# Nanobody replacements against mitomycin resistance protein

Target, the mitomycin resistance protein from Actinomycetes: MSSELSELANVGPAVAAYFDRIGVTAIAQLRGQDPVELYERMSAAHGRRLDPCLLDTVMSAVDQAEGKPARPWWHYTPDRKRLLAGTRP

Starting nanobody, numbered sequentially rather than by an antibody scheme: QVQLVESGGGSVQAGGSLRLSCAASGSISDLYAVGWFRQAPGKEREGVAALNIVLGSRYYANSVKGRFTVSLDNAKNTVYLQMNSLKPEDTALYYCAARAPSDGYDSDDSDWDYWGQGTQVTVSA

Modelled complex:
Amino acid sequence: MSSELSELANVGPAVAAYFDRIGVTAIAQLRGQDPVELYERMSAAHGRRLDPCLLDTVMSAVDQAEGKPARPWWHYTPDRKRLLAGTRP
Amino acid sequence: QVQLVESGGGSVQAGGSLRLSCAASGSISDLYAVGWFRQAPGKEREGVAALNIVLGSRYYANSVKGRFTVSLDNAKNTVYLQMNSLKPEDTALYYCAARAPSDGYDSDDSDWDYWGQGTQVTVSA
């Protein structure tokens, strides 16, 4: 059964599963959320830091939930690098 | 090093279909993403359809949604673009592109690391 979140561009089954593990199953729950915080919660629920490139897709999902255009995930790569600067383990 | 070779381009009438293929020299399962871009004369290159291999998600430009499908055949190490209901506006040089995995923190990574030479698609009215 597909997730409501899989209706968003860039969100496939694996990304939807990461959201589900932190209790996010509806598009409305993404509005106003901090994508870095969501990514960090996903990593904590997974038990270790997830691939940082996932943040591109999380930023896209939040933007779409807030009514912004569906951009390809690689649109967000420069922002991800800026947001994660200095957090390399 | 990954080399990408496109094939399947050609001329068709509006309403027709074409299937583009992109054969990779290395294992596609080792890539982060693969995708198709196009460039018409006098226009900027645009992303058409892409598959994030690691996350299993897909992107389609609004102008091609419902008409184009990107897919992957791991056994043949090949990415496909099925193009249906073609329009003259789809006329362009189509490129296969791929993105290598990175640690995600490197500020000098490019968006797409490997590019094919392109295959022409021409759609007549």

All structures and binding effects described here are computed, not measured.

## Step 1: D108G

The starting design is the first reference. Its D108, in CDR3, only grazes target K81. Would you expect D108G to help this binder engage the target?

No, predicted engagement seems unaffected, and the reference stays. Binder G108 gains a backbone hydrogen bond to target K81 while binder D109 loses one, so the two changes may cancel.

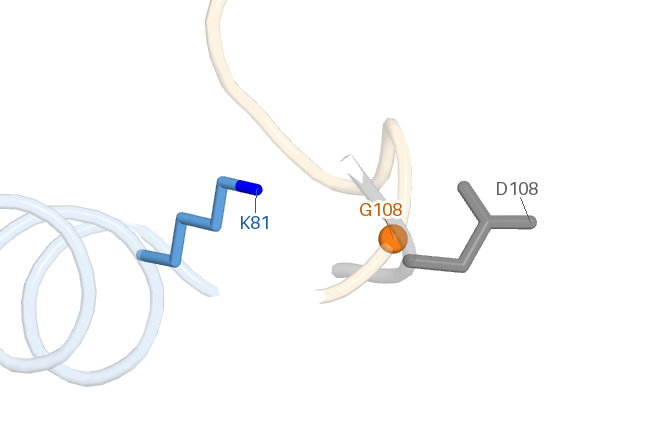
D108G beside target K81, with the old side chain in gray, the new one in orange and target residues in blue. These views use one predicted model apiece and draw its polar contacts as dashes; some don't hold up in repeat predictions, and the text doesn't count them.

## Step 2: N52F

Binder N52, in CDR2, rests against target W73. Is binding diminished in the N52F variant?

Yes, predicted binding falls sharply, and N52 stays. The variant cannot be placed reliably on the target, so its contacts are unknown. A phenyl ring may be too bulky for the space the small amide occupies.

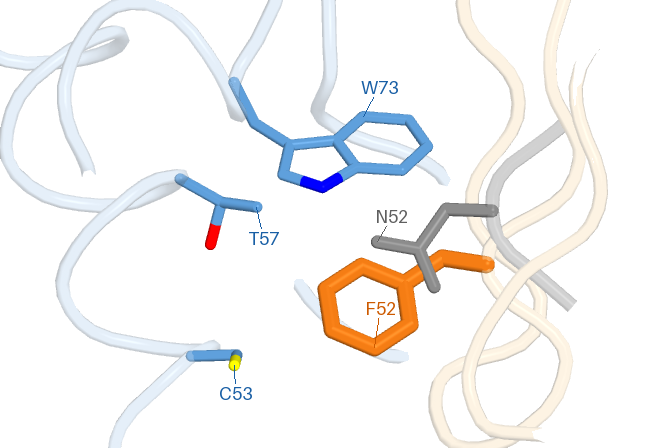
N52F with target C53, T57 and W73.

## Step 3: S102L

Binder S102, in CDR3, makes no lasting contact with the target. True or false: S102L strengthens binding.

False; predicted binding gets weaker, and the replacement is dropped. There is no trustworthy bound arrangement, and no lost serine contact to explain the result. Leucine might disturb the shape of the loop.

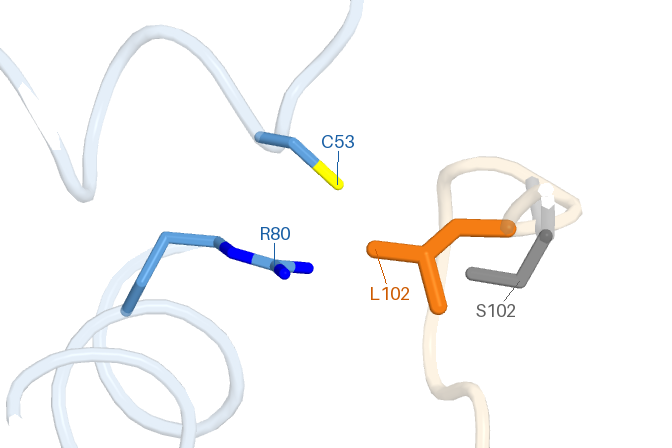
S102L with target C53 and R80.

## Step 4: N52R

Suppose N52R were present, putting a long, positive side chain in place of the binder amide that lies against target W73. Would this nanobody become a poorer binder?

Yes, it is predicted to be poorer, so the reference stands. Binder R52 still meets target W73 and adds hydrogen bonds to target T57 and the backbone of target C53. However, binder L55 loses its contact with target L54. Making room for arginine may cost more than the new bonds return.

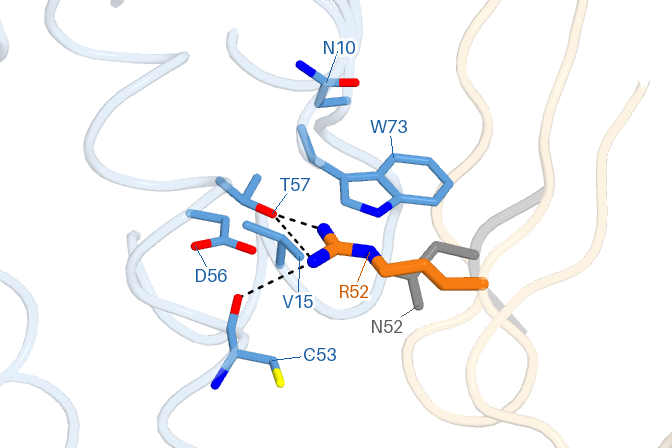
N52R with nearby target residues, including C53, T57 and W73.

## Step 5: Y105E

Binder Y105, in CDR3, hydrogen-bonds to target R49 and lies against target P52, L84, R88 and P89. You are deciding whether to order Y105E. Does it bind better or worse than the reference?

Worse; modelled binding drops, and Y105 is kept. The glutamate finds no stable partner. Binder D103 also loses its salt bridge to target R88, binder G104 its backbone hydrogen bond to target R80, and binder Y59 its contact with target R71. The ring probably helps seat the loop in a way that a negative charge cannot, even near arginines.

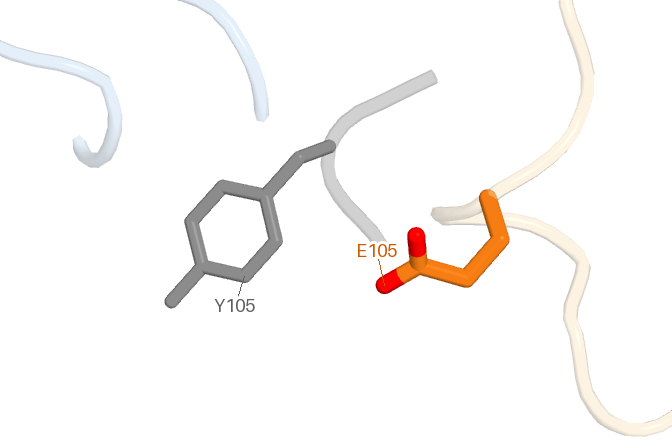
Y105E, with the old binder laid onto the new pose and no target residue close enough to draw.

## Step 6: Y32W

Binder Y32, in CDR1, leans on target C53. Would you expect Y32W to help the binder engage the target?

No, it is expected to hinder engagement and is set aside. Binder W32 keeps the same partner, while binder D109 loses its backbone hydrogen bond to target K81. The larger ring may shift the fit without adding anything useful.

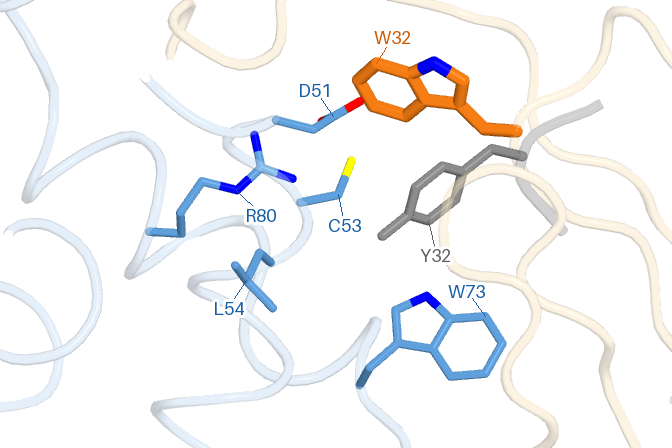
Y32W with target D51, C53, L54, W73 and R80.

## Step 7: S107Q

Binder S107, in CDR3, just brushes target K81. Is binding diminished in the S107Q variant?

No, computed binding is about the same, and the reference is unchanged. Glutamine reaches target K81 and A85, but only lightly, which is probably too little to matter.

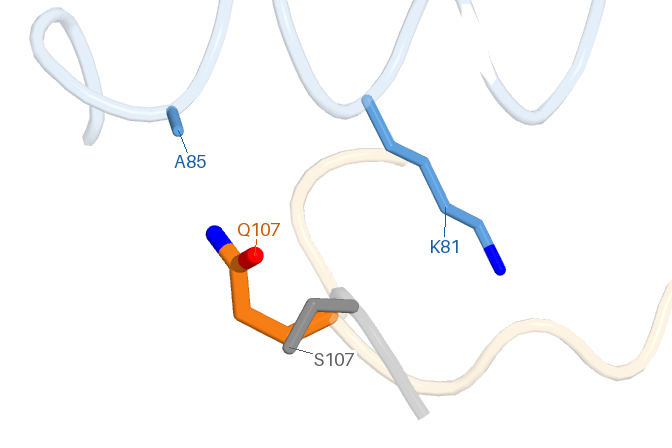
S107Q with target K81 and A85.

## Step 8: N52D

N52D keeps the shape of the binder residue beside target W73 but gives it a negative charge. True or false: this strengthens binding.

False; predicted binding weakens, and asparagine stays. Binder D52 still contacts target W73, but binder Y59 loses touch with target R71. Since size hardly changes, the site likely prefers a neutral amide, which can donate hydrogen bonds and is easier to shield from water.

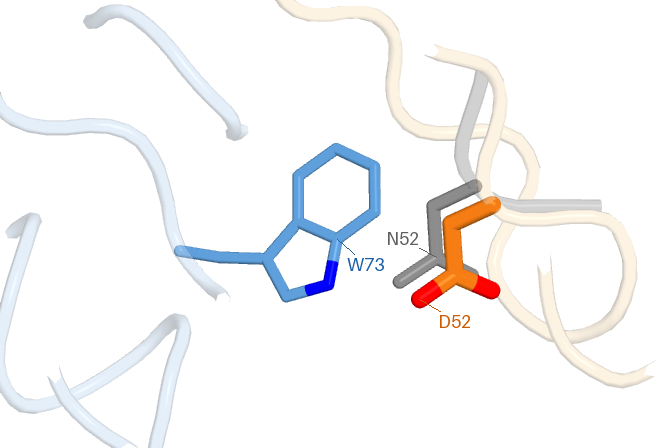
N52D with target W73.

## Step 9: G56R

Binder G56, in CDR2, has no consistent target contact. Suppose G56R were present. Would the nanobody become a poorer binder?

No, it is predicted to be a better one, and G56R joins the reference. The arginine skims target G12, P13 and A14. It may extend the edge of the interface, though such faint contacts do not fully explain the gain.

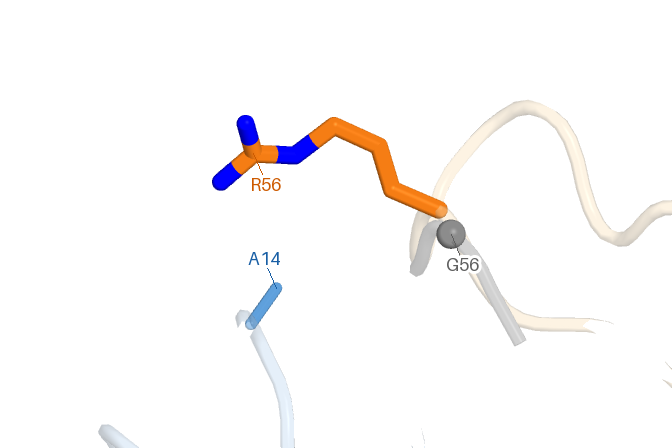
G56R with target A14.

## Step 10: S110A

Binder S110, in CDR3, has no regular partner on the target. If you ordered S110A, would it bind better or worse than the reference, which now carries G56R?

Neither; the prediction is about the same, and S110 remains. Alanine finds no partner either. A salt bridge appears between binder D109 and target K81, with no evident net benefit.

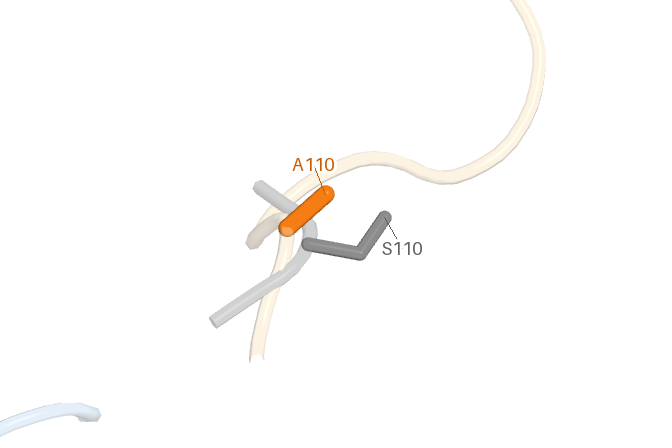
S110A, with no target residue close enough to draw.

## Step 11: W112I

Binder W112, in CDR3, sits against target W74. Would you expect W112I to help engagement?

No, it is predicted to hinder engagement severely, so W112 is retained. No dependable bound structure emerges. Isoleucine is also hydrophobic, but it probably cannot supply the broad, flat surface that one tryptophan offers another.

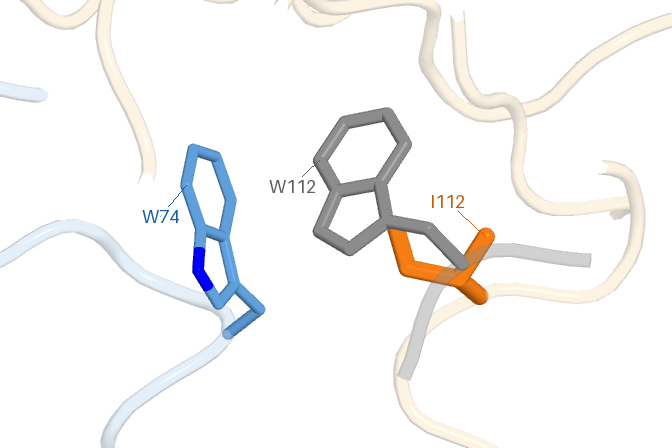
W112I with target W74.

## Step 12: Y32R

In the reference, binder Y32 still lies against target C53. Is binding diminished in the Y32R variant?

No; predicted binding is enhanced, and the reference now carries Y32R+G56R. Binder R32 forms a salt bridge with target D51. Binder V54 gains contact with target D51 and C53, and binder L55 with target C53, while binder R99 is no longer close to the similarly charged target R80. Given the setback with tryptophan, this position seems to benefit from complementary charge rather than a larger ring.

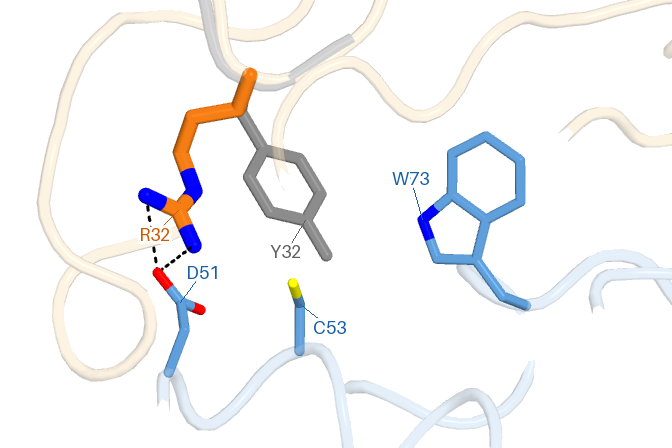
Y32R with target D51, C53 and W73.

## Step 13: Y59V

Binder Y59, in CDR2, spans target P72, W73 and W74. True or false: Y59V strengthens binding.

False; modelled binding becomes much weaker, and Y59 stays. The variant's position on the target is uncertain. Short, branched valine probably cannot cover the three rings that tyrosine reaches.

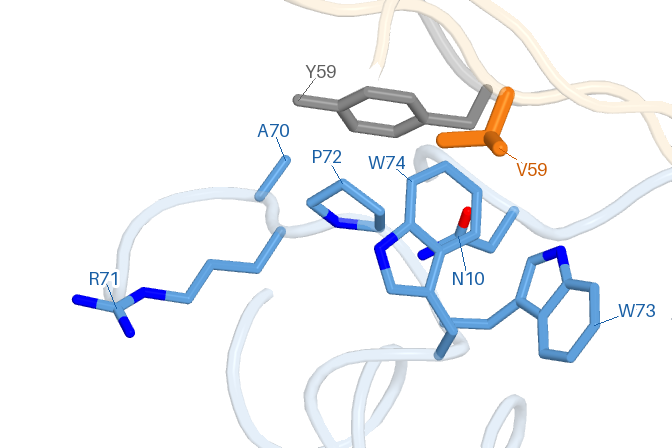
Y59V with nearby target residues, including P72, W73 and W74.

## Step 14: V54M

Binder V54, in CDR2, nestles against target D51 and C53. Suppose V54M were present. Would the nanobody become a poorer binder?

Yes, a far poorer one by prediction, and V54 is kept. Methionine touches target D51 but loses target C53, and a new salt bridge from binder D109 to target R80 does not compensate. Compact valine may fit better than a long, flexible chain, although the contacts hardly account for so large a drop.

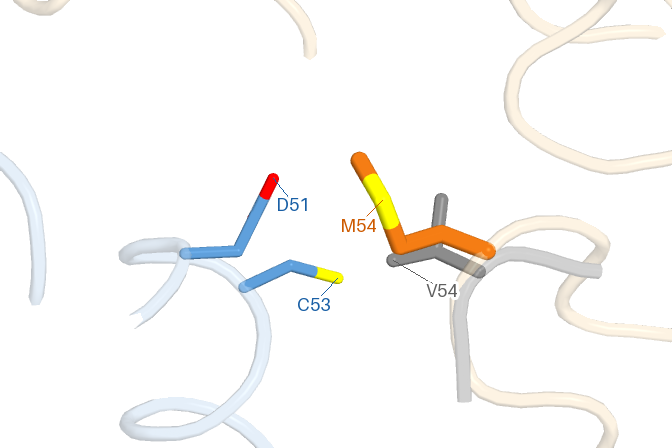
V54M with target D51 and C53.

## Step 15: Y59R

You are considering Y59R, which replaces the binder ring lying across target P72, W73 and W74 with a long, charged side chain. Does it bind better or worse than the reference?

Much worse; computed binding drops steeply, and the reference stands. The complex is too uncertain for contacts to be read. Together with the valine result, this suggests that the patch needs an aromatic face and that length alone is not enough.

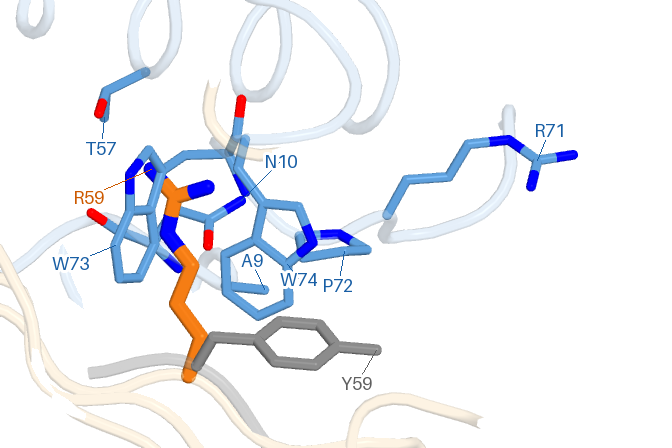
Y59R laid onto the earlier design's pose, with target residues including P72, W73 and W74.

## Step 16: Y59W

Y59W exchanges the same binder tyrosine, over target P72, W73 and W74, for a larger aromatic residue. Would you expect it to help engagement?

No, predicted engagement is essentially unchanged, and tyrosine remains. Binder W59 preserves those contacts and adds a hydrogen bond to the backbone of target A70. This supports the idea that an aromatic face is what matters, with little to gain from the extra bond.

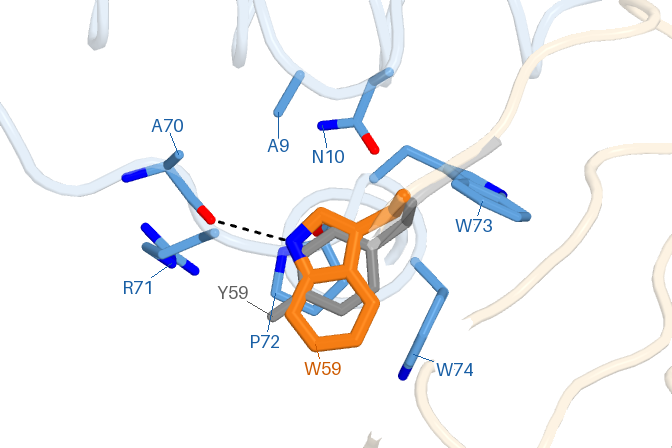
Y59W with nearby target residues, including A70, P72, W73 and W74.

## Step 17: N52S

N52S shortens the binder side chain against target W73 while keeping it neutral and polar. Is binding diminished in this variant?

Yes, predicted binding is greatly diminished, and N52 stays. Serine still touches target W73, but binder A33 loses contact with that ring, and binder L55 with target V15. Larger, smaller and charged replacements all fare worse, so asparagine may have the size and polarity needed to seat its neighbors.

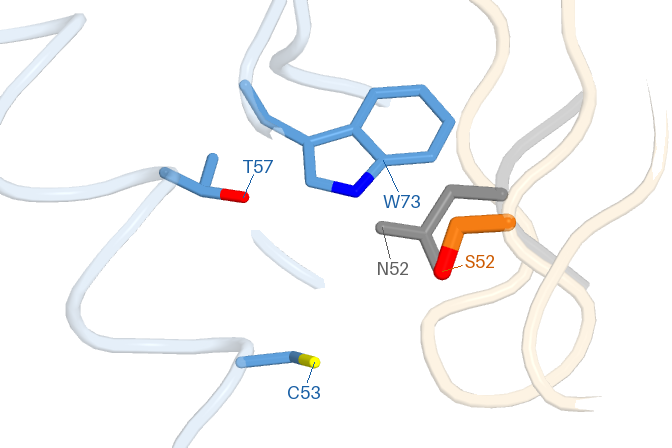
N52S with target C53, T57 and W73.

## Step 18: S107G

In the current reference, binder S107 makes a backbone hydrogen bond to target K81. True or false: S107G strengthens binding.

True, predicted binding improves, and S107G is carried forward. Glycine itself has no persistent target contact, but binder D109 gains a backbone hydrogen bond to target K81. There are apparent costs: binder D109 sits near the likewise negative target D56, and binder Y105 loses contact with target R49 and P52. The contacts alone do not explain the gain; glycine may let CDR3 adopt a less strained shape.

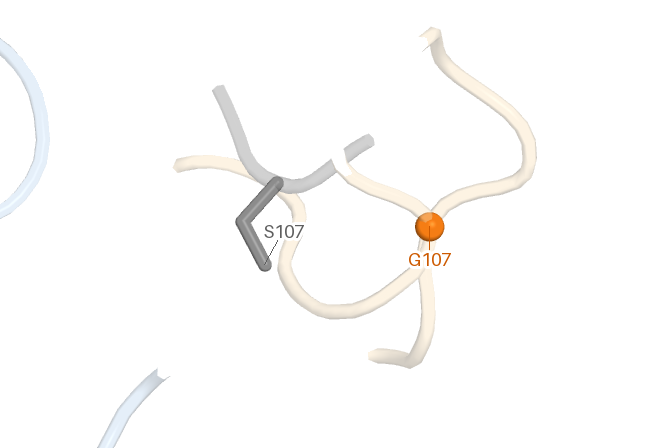
S107G, with the old binder laid onto the new pose and no target residue close enough to draw.

## What this target wants from a binder

The best design is Y32R+G56R+S107G. It is predicted to bind far better than the start, and its interface is modelled with confidence.

Final sequence: QVQLVESGGGSVQAGGSLRLSCAASGSISDLRAVGWFRQAPGKEREGVAALNIVLRSRYYANSVKGRFTVSLDNAKNTVYLQMNSLKPEDTALYYCAARAPSDGYDGDDSDWDYWGQGTQVTVSA

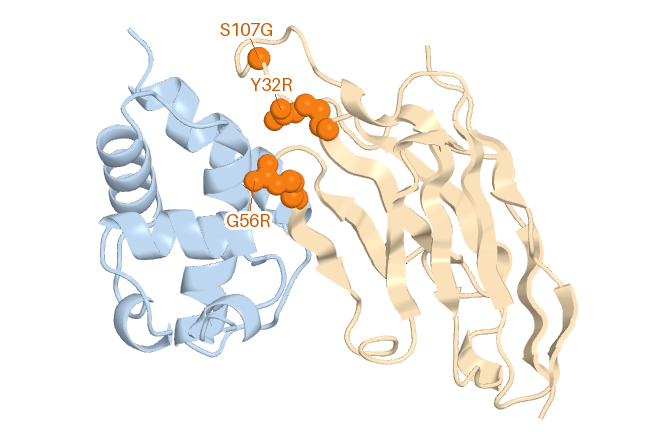
The whole final complex, with the target in pale blue, the binder in pale orange and side chains that differ from the start as orange spheres.

The predictions favor a binder that surrounds target W73 and W74, here using binder A33, F37, A50, N52, Y59 and W112. Binder position 59 does best with an aromatic ring, either tyrosine or tryptophan. Position 112 strongly prefers tryptophan to isoleucine, and position 52 prefers asparagine to every alternative tried.

Around target D51 and C53, the predictions favor a positive arginine at binder position 32 and a compact valine at 54, with binder L55 alongside. Arginine also helps at binder position 56, on the rim. Binder S57 hydrogen-bonds to the backbone of target N10, and binder R99 to target T57.

In CDR3, the predictions favor tyrosine at 105 and glycine at 107. The loop's acidic residues meet positive partners in the final model, binder D106 pairing with target R88 and binder D108 and D109 with target R80, though no step isolates the value of these salt bridges.

The predictions argue against removing the rings at binder positions 59, 105 and 112, altering 52, or introducing tryptophan at 32, methionine at 54 or leucine at 102. They also suggest that an added hydrogen bond or salt bridge is a poor trade when nearby hydrophobic packing in CDR2 is lost.